The site on this Uma2 family endonuclease from Asanoa posed a mixed chemical problem: a binder had to satisfy the backbone hydrogen bonds of an exposed strand, cover the hydrophobic side chains along it, and accommodate polar and charged groups nearby.

Target sequence: MTTPYSVDALFDMPDDGNRREIFNGSLLVTPPPPLPHAVATANLRDRLYDQAPRHLRVVEGVGVYANEHNYFIPDLVVLPQEVLKGNAPGARPYETLLVVEVVSPSNASNDLVIKRDYYARFKIPEYWIADRRDQSLTILHLGNDDRYADRAVLHPGDVWRSNFPFPLRIDPAEIF

Starting minibinder, 78 residues: METTLLEEFTTENGNIVKITKEEVDGRAFLSGHLETAAGRILRMNPEAADDDPERIERVIEFSNKIAKEVAELEAKEQ

Structure prediction before any mutation:
């Protein structure tokens, strides 16, 4: 029997710059990302921000508070502007429209296996994986079976067009 | 998904840290894993595994640091 970490316990830990997330009571600790990760994150945020309607915000490093034993920190989150008015420690999954992870050596296996399962479990409608190693952008959409089933994989020069989470166009060449 | 044990070491407080290589969708990753004395589960510092010895060293070093900090915090709870 394992003793789960809670969000309260997580917030009592030292503020040492490391990212701390909780997956069904298990703690994941990762160091701050390197500069290329931050640049890719900012480029994607800017592309989404330029196209987002005023009622939606594209934010970096916002916690997603699913419950006391599940707390995630996607690289980017798209959510309604009104969610940002409070003092909550994070957005709820039902308040998030899109989460994005930029894959780097420091967090790659978590993004490909763990977060994919958990984001679907908490019904986050869309999950994008921006992979710096091959400059790909993977688009995952939540299906009726609560699994990410509808996806596209884009490489630089491929233009993705969608109406969700808002009317947008994106080419991985603009991110990497 | 395949998981291979690469390294195992014991912290000063007697906790065992395992460094693994995990393969998913043609990509390989290194991670540190620990179950604390209090029965809590940690996973530390995933990095892409490309057979670079420096990446293995970084995962080991970070995992050892975090494991020691958590063990000390748990000791204070007792």
């Amino acid at each position: 029997m394992t003793t789960p970490y809670s969000v309260d316990a997580l917030f009592d830990m030292p503020d040492d710059g490391n990212r701390r997330e909780i997956f069904n009571g298990s703690l994941l600790v990762t160091p701050p990302p390197p500069l290329p990760h931050a640049v890719a994150t900012a480029n994607l945020r800017d592309r989404l921000y330029d196209q987002a309607p005023r009622h939606l915000r594209v934010v970096e490093g916002v916690g997603v508070y699913a419950n006391e034993h599940n707390y995630f920190i996607p690289d980017l989150v798209v959510l309604p502007q009104e969610v940002l008015k409070g003092n909550a420690p994070g957005a709820r999954p039902y308040e998030t429209l899109l989460v994005v992870e930029v894959v780097s050596p420091s967090n790659a296996s978590n993004d490909l296996v763990i977060k994919r399962d958990y984001y679907a479990r908490f019904k986050i409608p869309e999950y994008w994986i921006a992979d710096r190693r091959d400059q790909s952008l993977t688009i995952l959409h939540l299906g009726n079976d609560d699994r990410y089933a509808d996806r596209a994989v884009l490489h630089p020069g491929d233009v993705w067009r969608s109406n969700f989470p808002f009317p947008l166009r994106i080419d991985p060449a603009e991110i990497f | 998904m395949e998981t291979t044990l690469l390294e195992e070491f014991t912290t000063e407080n007697g906790n065992i840290v395992k460094i693994t290589k995990e393969e998913v969708d043609g990509r390989a990753f290194l991670s540190g894993h620990l179950e604390t004395a209090a029965g809590r589960i940690l996973r530390m510092n995933p990095e892409a595994a490309d057979d670079d010895p420096e990446r293995i060293e970084r995962v080991i070093e970070f995992s050892n640091k975090i494991a020691k900090e958590v063990a000390e915090l748990e000791a204070k709870e007792q």

Initially, the binder's fourth strand and the following loop paired with the backbone of target Thr3, Leu27 and Val29, while its helix covered Val29. All structures and effects described here are a model's predictions, plausible but untested by experiment. Each variant was made from, and compared with, the current lead, meaning the best binder up to that point.

The first variant combined isoleucine 41 to glutamate with phenylalanine 62 to isoleucine, and ranked far lower. Binder Ile41 had lain against target Thr2 and Ser26, and the helix's Phe62 against target Asn18 and Val29 through Pro31. No reliable complex emerged, and either the added charge or the lost ring could have been responsible.

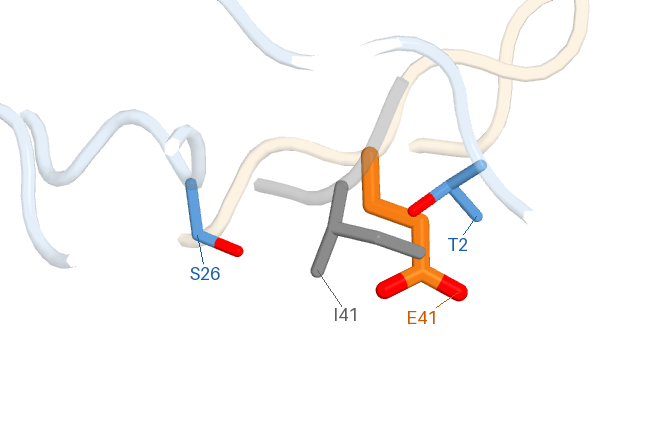
Isoleucine 41 to glutamate, with the old side chain gray, the new one orange, and target Thr2 and Ser26 blue. These views use one predicted model apiece and draw its polar contacts as dashes; some don't hold up in repeat predictions, and the text doesn't count them.

Changing arginine 40 to histidine, arginine 43 to methionine and asparagine 45 to glutamate was predicted to diminish binding greatly. Binder Arg40 had rested on target Thr3 and Tyr5, while the other two paired with the target strand. The binder's placement became uncertain, leaving the cause unresolved.

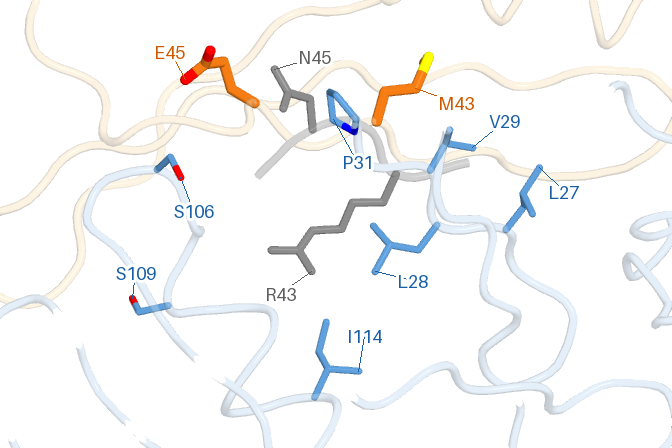
Arginine 43 to methionine and asparagine 45 to glutamate, beside target Leu27, Leu28 and Val29.

With phenylalanine 29 to histidine alone, computed binding went down sharply. The phenyl ring, on the binder's third strand, had covered target Ala108 and Ser109. No dependable pose remained, so this design may have relied on that packing.

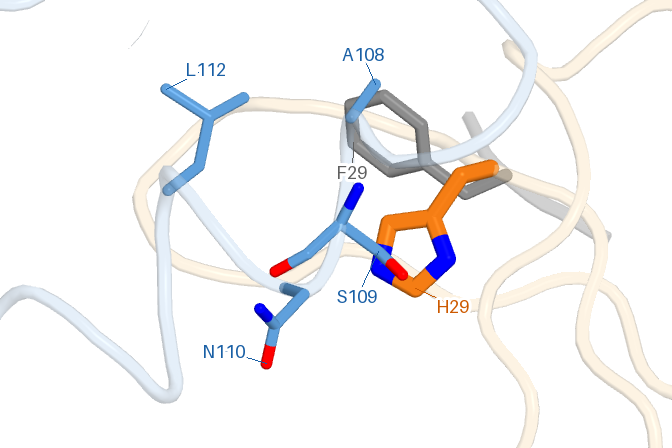
Phenylalanine 29 to histidine, overlaid on the earlier pose near target Ala108 and Ser109.

Arginine 27 to tyrosine with proline 46 to alanine ranked lower. Binder position 27 traded a salt bridge to target Asp131 for packing against Arg133. In the binder's loop, Pro46 had sat on target Leu28 and Thr30, whereas alanine only grazed Asn107 and Ala108. Either loss might have mattered.

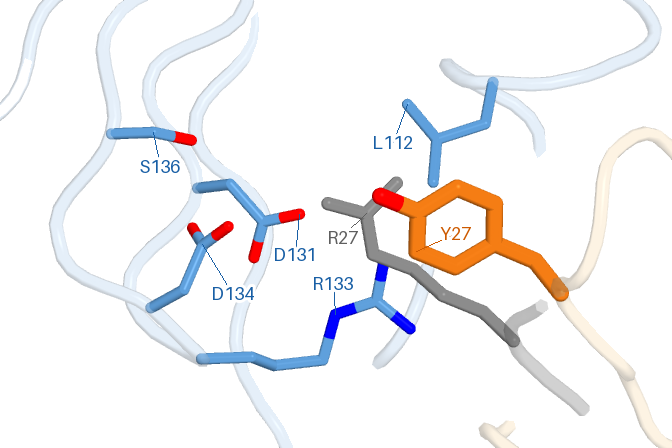
Arginine 27 to tyrosine, near target Asp131 and Arg133.

Together, isoleucine 41 to leucine, arginine 43 to lysine and alanine 49 to proline were predicted to boost binding. Strand pairing survived, although binder Leu41 lost contact with target Ser26. Binder Lys43 hydrogen-bonded to target Asn110, where arginine had reached Ser109. The proline made no lasting contact but may have stiffened its loop. None could be credited alone, and all three entered the current lead.

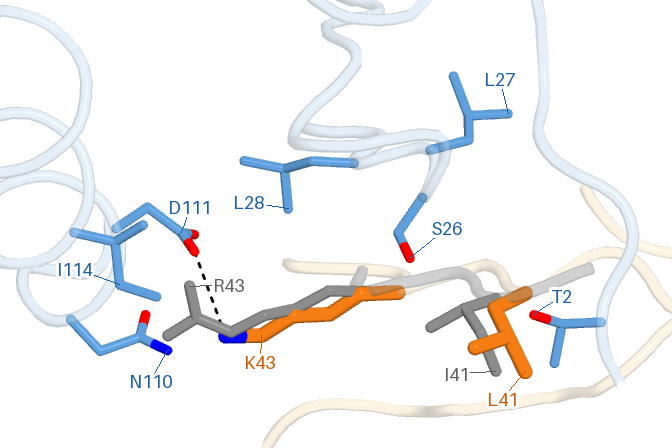
Arginine 43 to lysine and isoleucine 41 to leucine, with target Thr2, Leu27, Leu28 and Asn110.

The combination of arginine 40 to glutamate, glutamate 47 to aspartate and valine 70 to asparagine was predicted to be very harmful. The binder could not be placed reliably. Positions 47 and 70 had only brushed the target, making the loss of arginine against target Thr3 and Tyr5 a plausible but unproven cause.

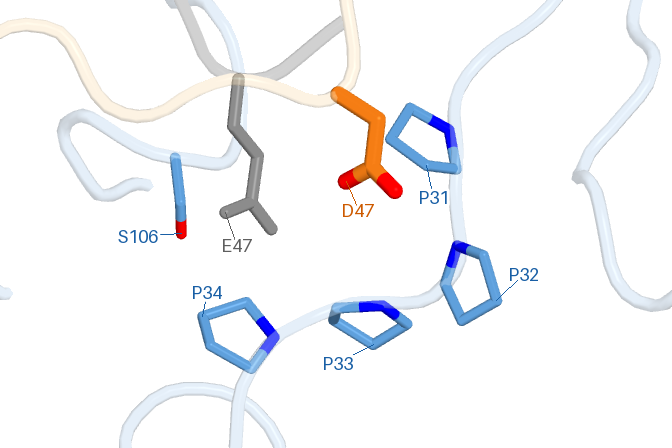
Glutamate 47 to aspartate, overlaid on the earlier pose near target Pro31, Pro34 and Ser106.

Phenylalanine 29 to histidine, made in the current lead, ranked far lower. The phenyl ring had touched target Ala108, and the variant gave no trustworthy pose, again suggesting reliance on that packing.

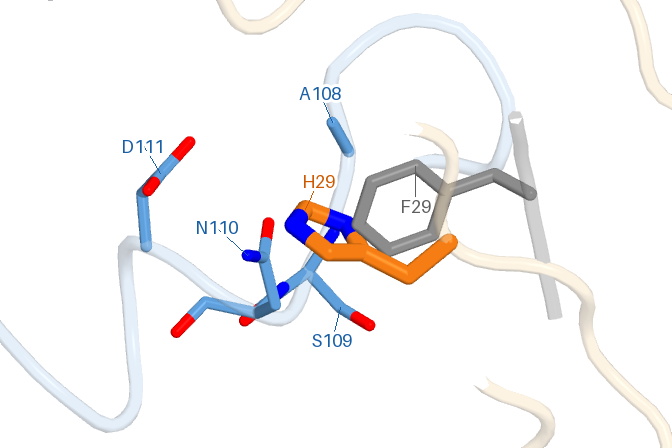
Phenylalanine 29 to histidine, superimposed on the earlier pose beside target Ala108 through Asp111.

After leucine 42 to valine and glutamate 69 to glutamine, computed binding went up. Valine kept leucine's contacts with target Tyr5 and Leu27. On the binder's helix, Glu69 had formed a salt bridge with target Arg20 but sat near the like-charged Asp16. Neutral glutamine hydrogen-bonded to both, plausibly relieving repulsion, though its effect was not isolated. Both replacements were carried forward.

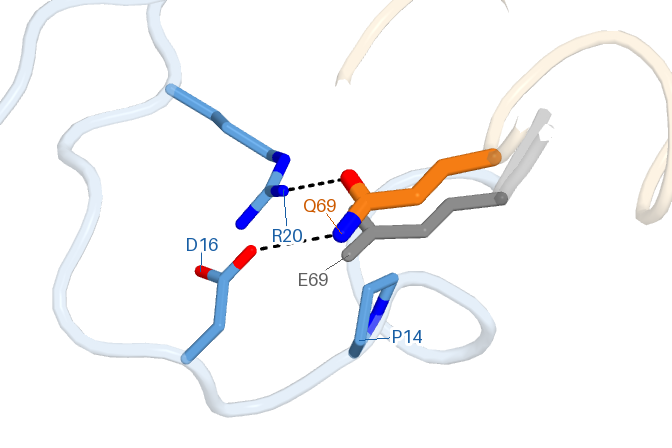
Glutamate 69 to glutamine, with target Pro14, Asp16 and Arg20.

A variant carrying arginine 27 to tryptophan, arginine 40 to threonine and aspartate 50 to tyrosine ranked far lower. Tryptophan spread over target Val103 through Pro105 but gave up the salt bridge to Asp131. Threonine lost target Thr3, the new tyrosine found no steady partner, and binder Val42 left target Tyr5. The broader aromatic contact apparently could not compensate.

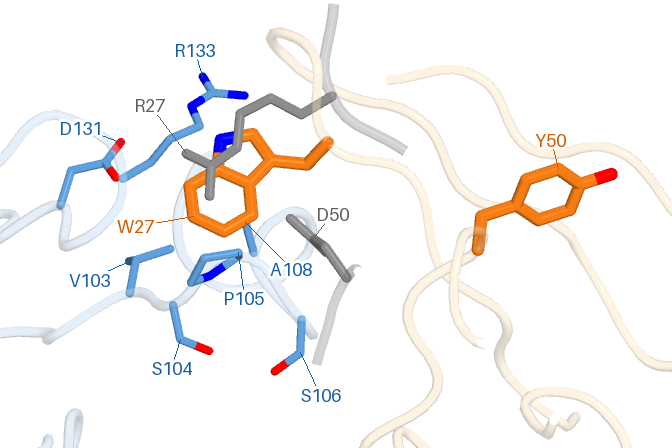
Arginine 27 to tryptophan and aspartate 50 to tyrosine, near target Pro105, Asp131 and Arg133.

Pairing arginine 40 to valine with glutamate 47 to serine was predicted to diminish binding severely. Binder Glu47 had hydrogen-bonded to target Ser104 and Ser106, bonds the shorter serine did not make. Valine lost target Thr3, as did the backbone of binder Gly39, suggesting that this end of the strand had loosened despite new contacts from the helix.

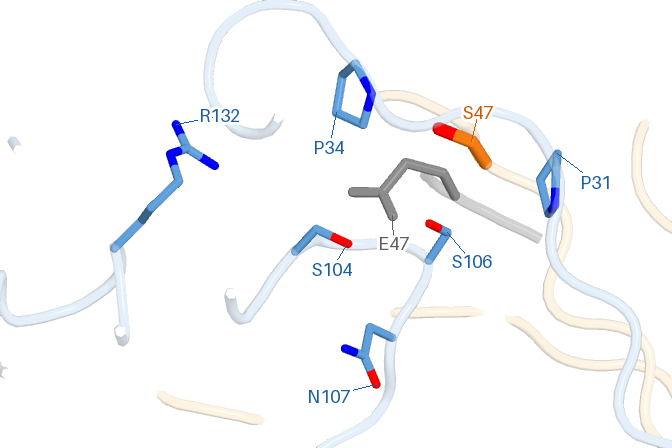
Glutamate 47 to serine, near target Pro34, Ser104 and Ser106.

Valine 42 to leucine plus asparagine 45 to glutamate sent computed binding steeply down. Binder Asn45 had touched target Leu28 and hydrogen-bonded to Val29 and Asn110, and the variant had no convincing pose. Since earlier leads had tolerated leucine, glutamate was the likelier cause, perhaps through repulsion from target Asp111.

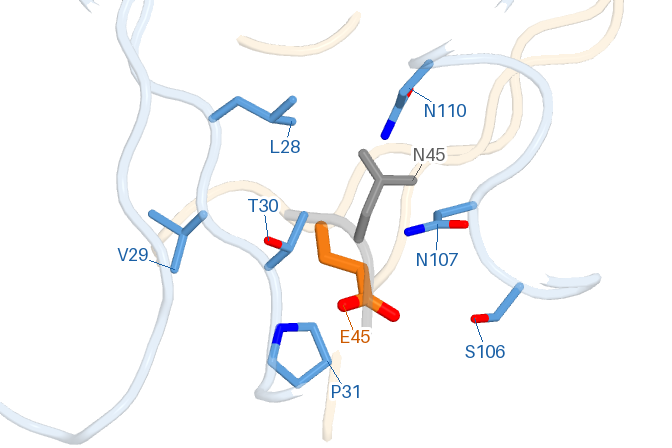
Asparagine 45 to glutamate, with target Leu28, Val29 and Asn110.

Phenylalanine 29 to histidine, made in the current lead, ranked higher and was kept. Histidine retained contact with target Ala108 and hydrogen-bonded to the backbone of Pro105, which a phenyl ring cannot do. Only binder positions 42 and 69 had changed since the previous attempt, but the phenylalanine had come to lie along target Pro105 through Ser109. A shift in seating may therefore have brought the bond within reach.

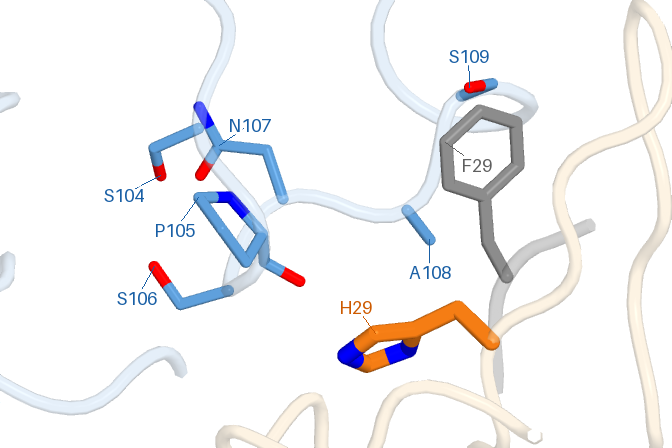
Phenylalanine 29 to histidine, beside target Pro105 and Ala108.

Histidine 29 to glycine, leucine 41 to isoleucine and asparagine 45 to glutamate were jointly predicted to be highly harmful. No credible complex was found. Glycine removed the side chain that reached target Pro105, and glutamate put an acid where asparagine had by then bonded to target Asp111. Both could have contributed.

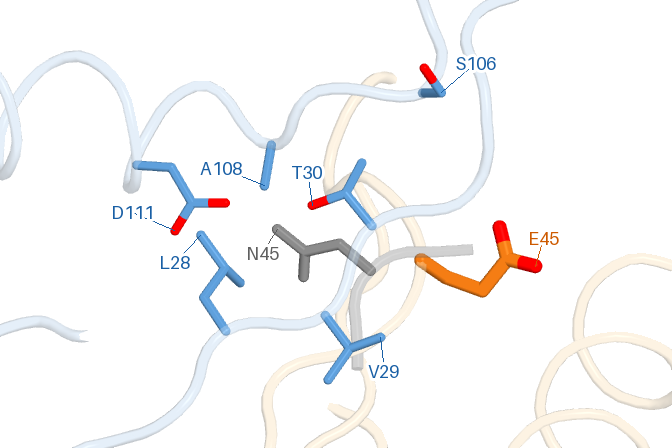
Asparagine 45 to glutamate, overlaid on the earlier pose near target Leu28, Val29 and Asp111.

Leucine 41 to isoleucine with asparagine 45 to histidine ranked far lower. Isoleucine kept the backbone bond to target Leu27 but lost Thr2, while histidine preserved the bonds to target Val29 and Asp111. These modest contact changes did not explain so large a drop.

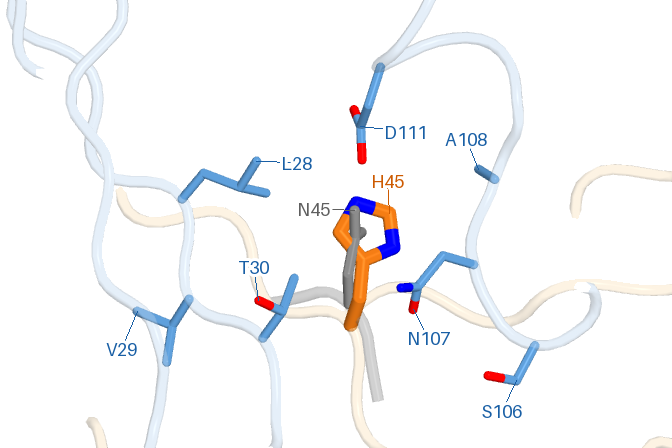
Asparagine 45 to histidine, with target Leu28, Val29 and Asp111.

On its own, proline 46 to valine was predicted to diminish binding. Proline had only skimmed target Pro31, and valine made no stable contact. However, binder His29 lost its bond to target Pro105 and binder Asn45 left target Leu28, so the rigid proline probably helped by shaping the loop.

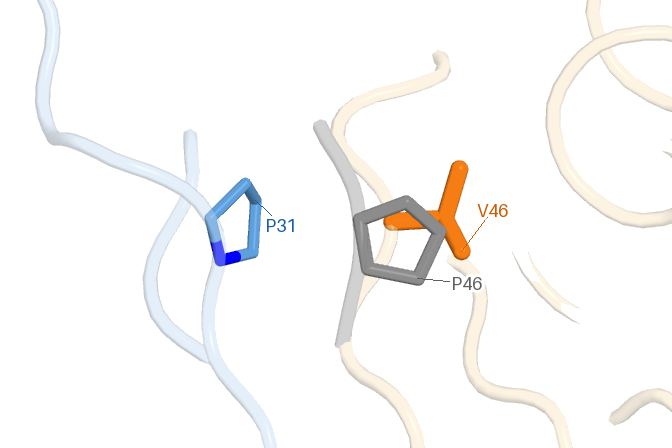
Proline 46 to valine, near target Pro31.

With aspartate 25 to arginine, arginine 40 to valine and isoleucine 66 to tyrosine, computed binding went far down. Binder Asp25 had lacked a steady partner, whereas binder Ile66 had rested on target Val29. Tyrosine may have crowded that spot, or the loss of binder Arg40 may have sufficed, but the pose was too uncertain to tell.

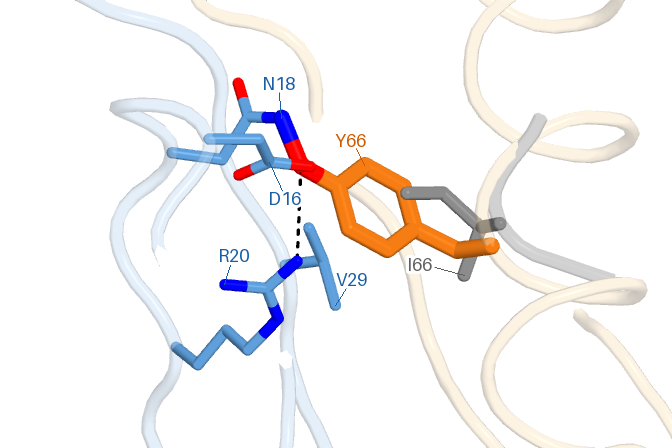
Isoleucine 66 to tyrosine, near target Asn18, Arg20 and Val29.

The best design overall ranked far higher than the start and had a confidently predicted interface. Its replacements were His29, Leu41, Val42, Lys43, Pro49 and Gln69.

Final sequence: METTLLEEFTTENGNIVKITKEEVDGRAHLSGHLETAAGRLVKMNPEAPDDDPERIERVIEFSNKIAKQVAELEAKEQ

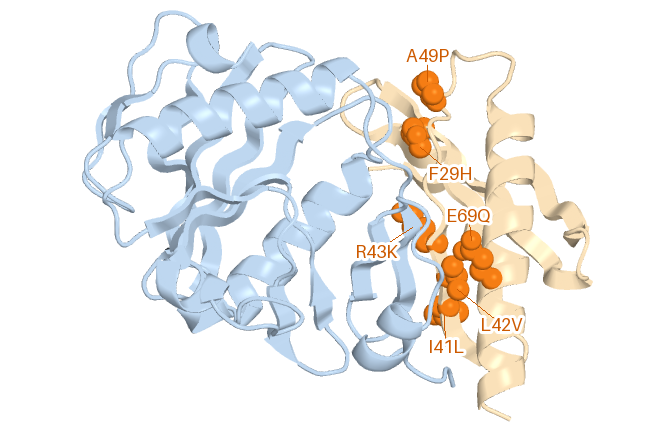
The final complex, with the target pale blue, the binder pale orange, and side chains differing from the start as orange spheres.

The predictions favored a binder whose positions 39 to 45 paired with the backbone of target Thr3, Leu27 and Val29. Along that stretch, they favored long Arg40 over target Thr3 and Tyr5, aliphatic residues at 41 and 42, and Lys43 and small, neutral Asn45 facing target Asp111, followed by the binder's rigid Pro46. On the helix, hydrophobic Phe62 and Ile66 covered target Val29, and a neutral amide at 69 suited target Asp16 and Arg20. Arginine remained preferred at binder position 27, while histidine at 29 helped only in the background where it reached the backbone of target Pro105.

The predictions disfavored variants that shortened binder Arg40, put glutamate at 41 or 45, or introduced aromatic rings at 27, 45 or 66. Only positions 29 and 46 were changed singly, so the other preferences remained inferences from grouped replacements.